# Mutating a minibinder against a Ubiquitin Mut7-C domain-containing protein

The target was a Ubiquitin Mut7-C domain-containing protein from Sporomusaceae, or possibly one domain of it.

Target sequence: MVIEVRLFAELKKYAPSSTSGVLAVDVSESILVKELLEELEILESEVGSIKVNGHACDVRYALDDGDRIDLLPTKNN

Starting binder: QQRRREEEEEEELIREFLETARRIARNGGAIHVIVPRRFPRRVRQNPGAAVRRFARFARILRRSGDESPEIQQAIRVARRLIRVFRRRLRQQ

Predicted complex (target, then binder):
Amino acid sequence: MVIEVRLFAELKKYAPSSTSGVLAVDVSESILVKELLEELEILESEVGSIKVNGHACDVRYALDDGDRIDLLPTKNN
Amino acid sequence: QQRRREEEEEEELIREFLETARRIARNGGAIHVIVPRRFPRRVRQNPGAAVRRFARFARILRRSGDESPEIQQAIRVARRLIRVFRRRLRQQ
């Protein structure tokens, strides 16, 4: 399935060539957010909040095809 | 013979999509396309899922508003792959 990932602030370091901080990612069906972070080599400890389709979620959320996930760093107020 | 030619066309288009994704990454396009090493095999094994994958990629890329040649090429190749795999589904 294909997931849209938006990286905010210092998390953009994980996609330095993407000018918008956006990734379009092909992943396995029913992948968890935690597993997506592992595949993208993003440190979970650096992620302060997670939104999927605008709704707050945690790393155990199971992603669906076409989901948009927003990743914000730990110092997000 | 015809079947072999169609499979060769599918493989070439998949390879072209992957090469375009790599050029986007090198040239700093607005959206980076990430696919696993097994992506070509997964796409060929499930034409219905392939249609959905390439439709999703094309939608995300088009929504970016990035008019660069590499992004536009990725959209164009994804649309061709959608047509190829839809035809294959009709033959089932």

All structures and outcomes here were computed, so each verdict reflects a prediction and not a measured affinity.

## The paired strand and its flanking helices

The first mutant carried V33I/F39L. Binder V33, in the strand, only grazed target A24, while F39, in the second helix, rested against target D26. The pair was expected to weaken binding greatly, so the starting design remained the running best. I33 still grazed target A24, but L39 hardly reached target D26, suggesting a cost from lost aromatic packing.

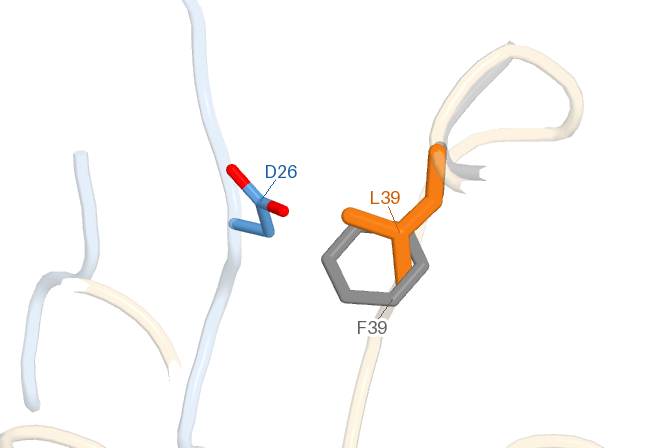
F39L beside target D26, with the old side chain gray, the new one orange and target residues blue. These views use one predicted model apiece and draw its polar contacts as dashes; the text goes by what most predictions agree on, which may be fewer bonds.

A30G/R56N changed a loop alanine whose backbone hydrogen-bonded to target S18 and S20, and a third-helix arginine lying against target V2 and G66. The model expected binding to rise, and this became the running best. G30 kept bonds to both serines, though not to the target S20 backbone. N56 still touched target V2 and gained a hydrogen bond to target D65. Either that bond or a more flexible loop may have helped.

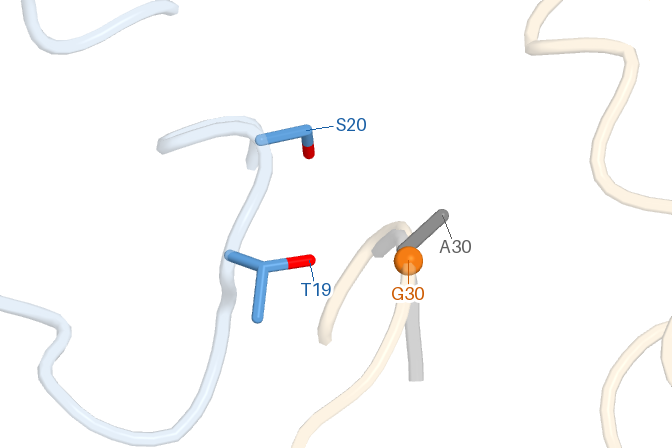
A30G beside target T19 and S20.

N56I/R63K replaced that asparagine and a third-helix arginine salt-bridged to target E4. The predicted outcome was no real change in binding, and neither mutation was kept. K63 preserved the bridge, while I56 lay against target V2, D65 and G66, perhaps making up for the lost hydrogen bond.

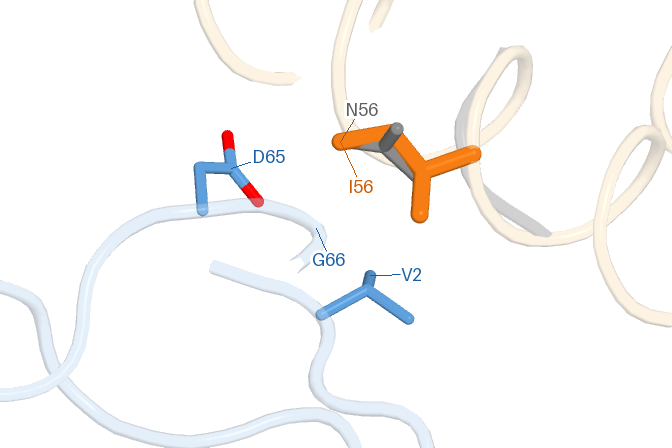
N56I with target V2, D65 and G66.

P36R/F39H altered a loop proline and the nearby phenylalanine, both resting on target D26. It was expected to weaken binding sharply and was dropped. R36 still touched target D26 and hydrogen-bonded to the backbone of target E39, but H39 made no lasting contact, and binder R42 lost its salt bridge to target D26. Disruption around that aspartate plausibly outweighed the new bond.

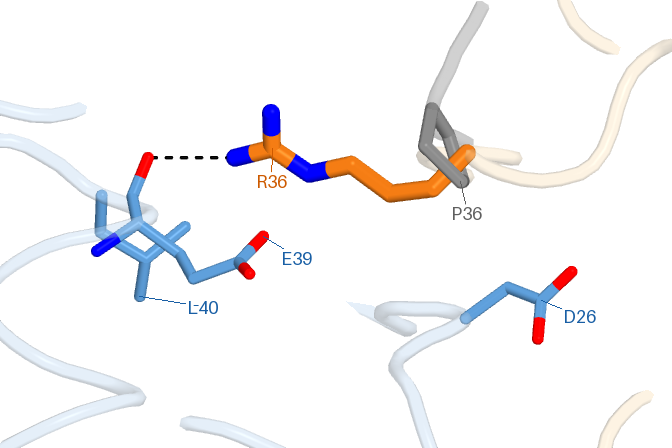
P36R with target D26, E39 and L40.

## The loop before the strand and the third helix

In G29A/F57K, the original loop glycine had brushed target S17 and T19, and the third-helix phenylalanine had covered target V2, A24 and D26. The model expected binding to fall steeply, and the running best stood. The mutant could not be placed reliably, leaving no contacts to inspect. A charge beside nonpolar side chains may have been costly, as may a stiffer loop.

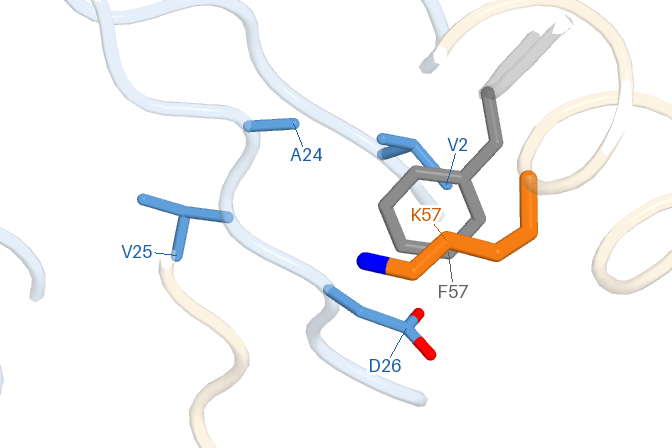
F57K with target V2, A24, V25 and D26.

I31Q/N56I changed a loop isoleucine nestled against target V22 and L23, along with the asparagine bonded to target D65. The predicted outcome was a large loss of binding, with no dependable placement, and the pair was discarded. Since N56I had been tolerated alongside R63K, suspicion fell on putting polar glutamine against a hydrophobic patch.

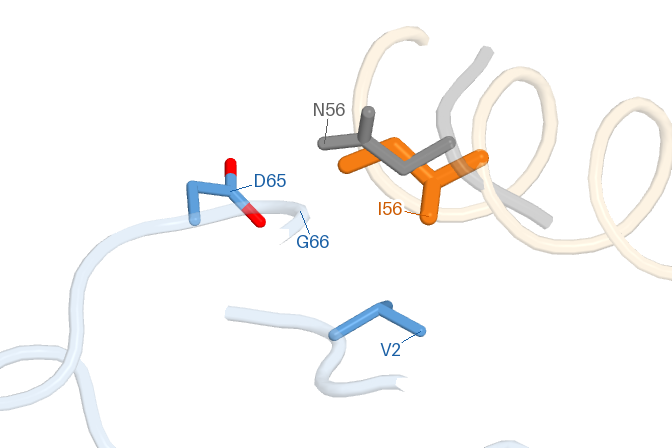
N56I beside target V2, D65 and G66.

I31L/R52Y swapped the same isoleucine and a third-helix arginine that skimmed target D65. It was expected to weaken binding greatly and was not kept. The binder's placement was again uncertain. Leucine is hydrophobic too but branches differently, so shape might have mattered, though the tyrosine could equally have been responsible.

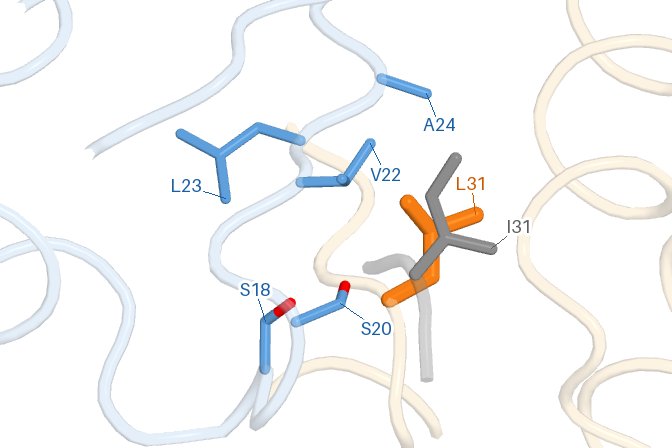
I31L with target S18, S20 and V22 to A24.

R52N/R63Q removed the charges near target D65 and E4, the latter part of a salt bridge. The model expected binding to hold, and the running best was unchanged. N52 skimmed target D65, and Q63 lost the bridge and only brushed target R68. Relief of repulsion from that target arginine may have offset the loss.

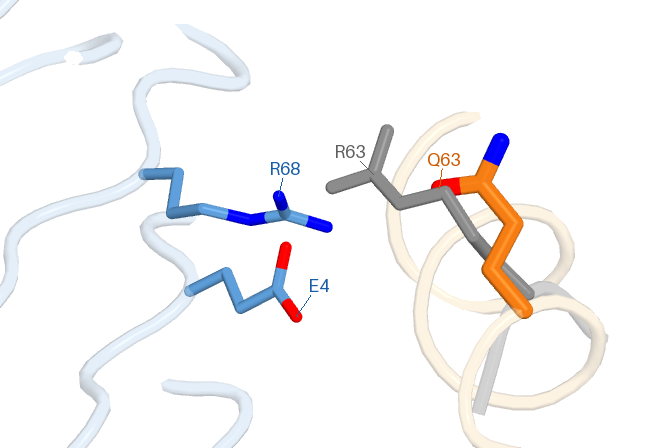
R63Q with target E4 and R68.

## Side chains along the target's strands

I34Q/F39E changed a strand isoleucine lying against target L23 and V25, and the phenylalanine on target D26. The predicted outcome was a large loss of binding, so both were rejected. Q34 kept the backbone pairing with target A24 and D26 but no longer touched target L23. Binder E39 put a negative charge beside target D26, whose bridge to binder R42 disappeared. Lost packing and repulsion probably both contributed.

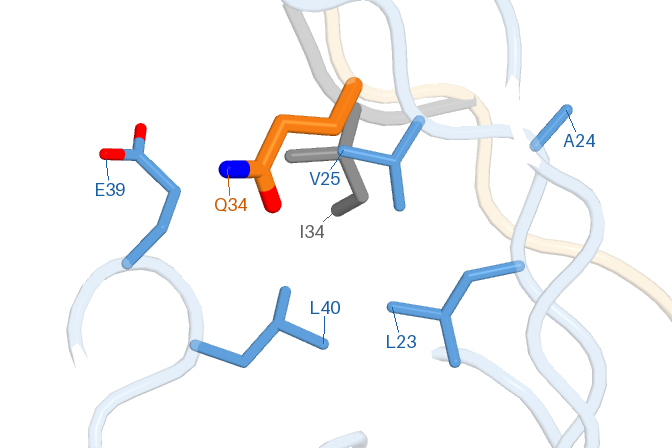
I34Q with target L23 to V25, E39 and L40.

I31M/R59W replaced the isoleucine on target V22 and L23, and a third-helix arginine hydrogen-bonded to the backbone of target G66. It was expected to weaken binding severely and was set aside. M31 touched target V22 and A24, W59 found no stable partner, and binder I34 and R42 lost their contacts with target L23 and D26, respectively. The new side chains may have unsettled the wider interface.

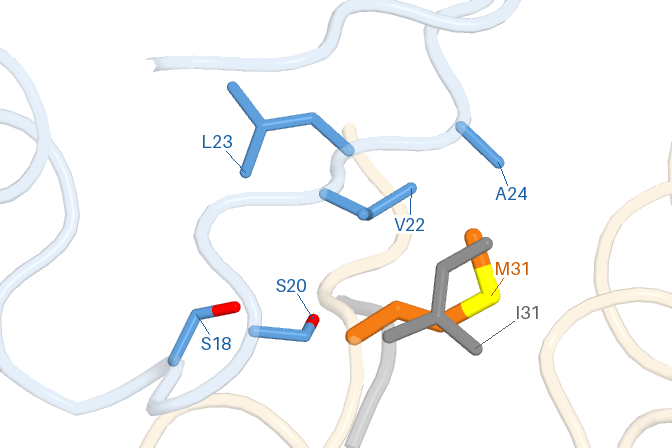
I31M with target S18, S20 and V22 to A24.

R59S/I60H changed that same arginine and its neighbor, an isoleucine resting on target E4. The model expected binding to fall sharply, and neither mutation was kept. No trustworthy complex emerged to explain why. Serine may have been too short to reach the target backbone, or histidine a poor substitute for aliphatic packing.

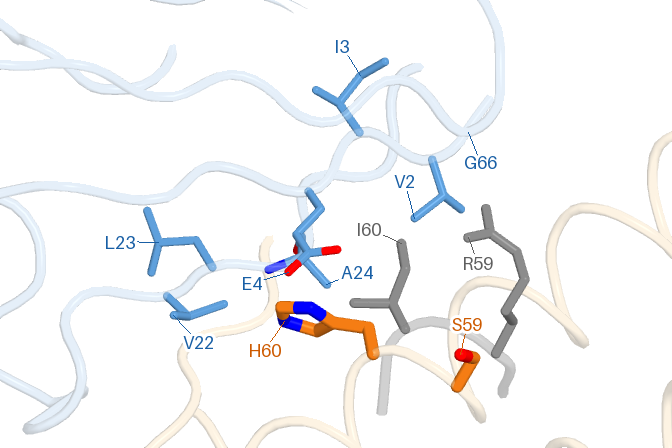
R59S/I60H with target V2 to E4, V22 to A24 and G66.

P36Y/R42T altered the proline on target D26 and the second-helix arginine that salt-bridged that aspartate and hydrogen-bonded to target S28. The predicted outcome was a large loss of binding, leaving the running best in place. Y36 still touched target D26, but T42 had no persistent contact. The missing arginine, the bulkier loop residue or both could have been the cause.

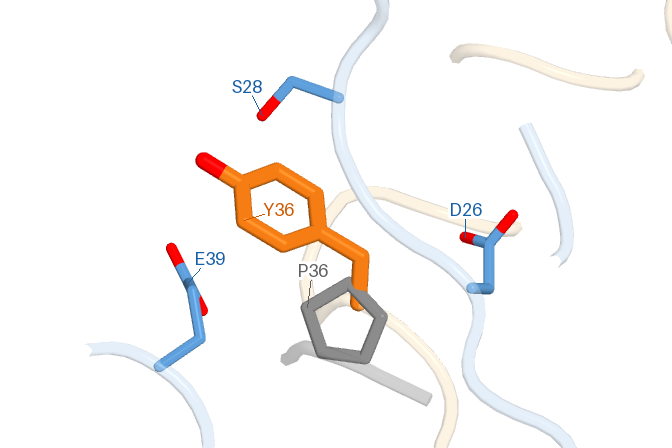
P36Y with target D26, S28 and E39.

## The binder strand and the target's serine-rich loop

I31V/V33I shortened the side chain on target V22 and L23 and lengthened the one grazing target A24. It was expected to improve binding and became the running best. V31 retained target V22, I33 still grazed target A24, and binder I60 regained contact with that alanine, while binder R42 and F57 lost interactions with target D26. These contacts did not clearly explain the gain, although valine, unlike the other replacements at position 31, preserved isoleucine's beta branching. The result also made F39L the likelier culprit in the first mutant.

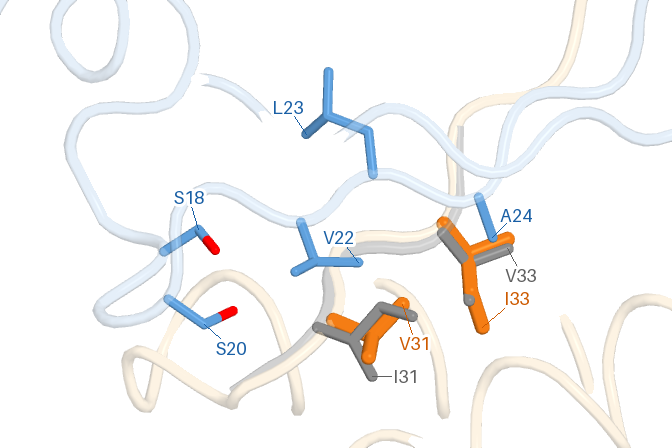
I31V/V33I with target S18, S20 and V22 to A24.

H32Q/P36S replaced a strand histidine, which hydrogen-bonded to target S17 and S18 and touched target L23, and the proline on target D26. The model expected binding to rise, and both mutations joined the running best. Q32 gave up those hydrogen bonds but kept its backbone pairing and its packing against target S17 and L23. S36 made no lasting contact. Binder G29 gained backbone hydrogen bonds to target S17 and T19, suggesting that the two loops fitted together better.

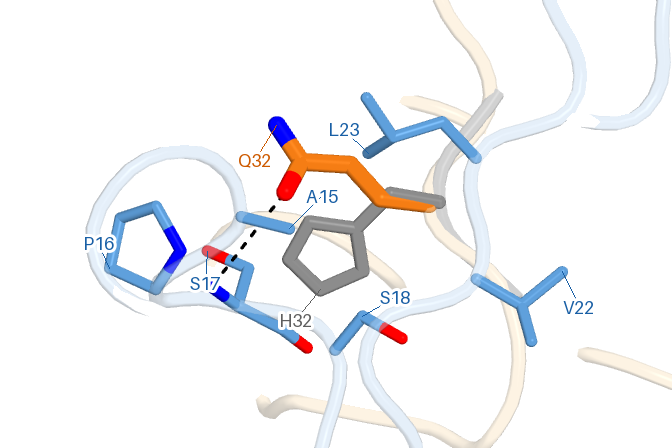
H32Q with target A15 to S18, V22 and L23.

I24Q/R52K changed a first-helix isoleucine that just reached target S17, and the arginine that by now formed a salt bridge with target D65. The predicted outcome was a loss of binding, and the pair was dropped. Q24 hydrogen-bonded to the backbone of target S17, but K52 touched target D65 without a bridge, and binder V31 lost a recently acquired contact with target A24. Those losses may have outweighed the new bond.

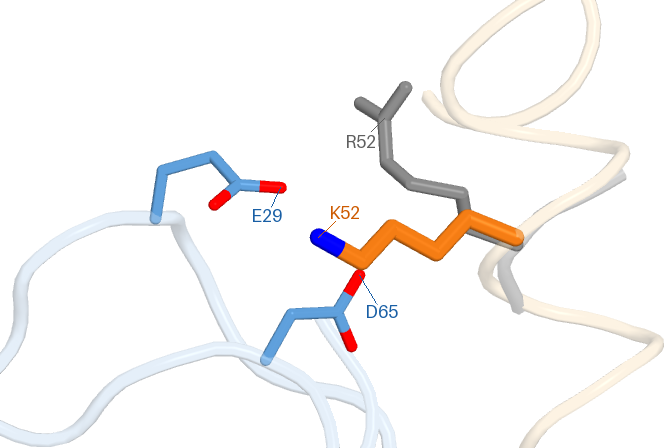
R52K with target E29 and D65.

G30A/F57L changed the glycine bonded to target S18 and S20, and the phenylalanine on target V2 and A24. It was expected to leave binding about as it was and was not adopted. A30 added a backbone hydrogen bond to target T19, while L57 kept only target V2. A small gain and a small loss may have canceled.

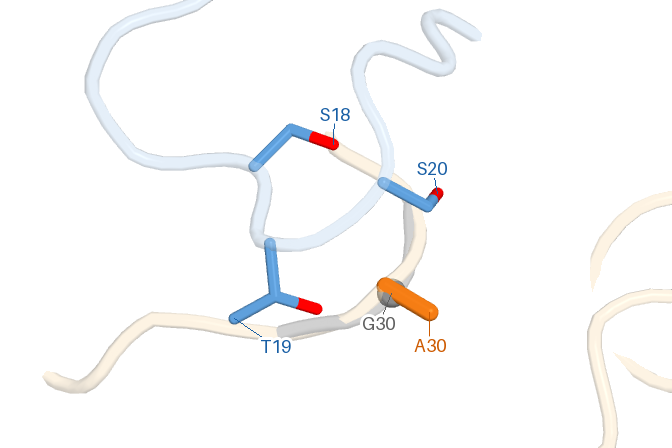
G30A with target S18, T19 and S20.

## What the target wants from a binder

The best design overall carried A30G/I31V/H32Q/V33I/P36S/R56N and was predicted to bind far better than the start, through a confidently modeled interface.

Final binder: QQRRREEEEEEELIREFLETARRIARNGGGVQIIVSRRFPRRVRQNPGAAVRRFANFARILRRSGDESPEIQQAIRVARRLIRVFRRRLRQQ

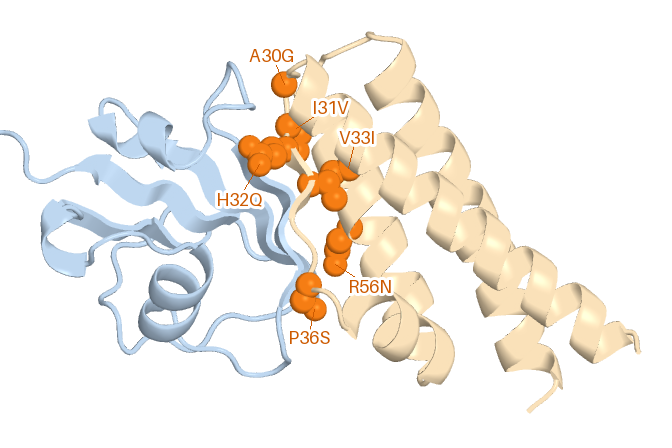
The final complex, with the target pale blue, the binder pale orange and side chains that differ from the start as orange spheres.

Because mutations came in pairs, preferences at single positions remain inferences. The predictions favored backbone pairing of binder positions 32 and 34 with target V22, A24 and D26, and small residues at 29 and 30 bonding to the target loop from S17 to S20. Around this pairing they favored a beta-branched hydrophobic residue at binder position 31, isoleucine at 34 and 60, phenylalanine at 39 and a hydrophobic side chain at 57. Glutamine at 32 did well together with serine at 36.

For polar contacts, the predictions favored keeping binder arginines at 42, 52 and 59, facing target D26, D65 and G66, while positions 56 and 63 were more tolerant. They disfavored mutants with glutamine, leucine or methionine at 31, bulky residues at 36, or polar or charged replacements at 34, 39, 57 and 60, including an acid beside target D26.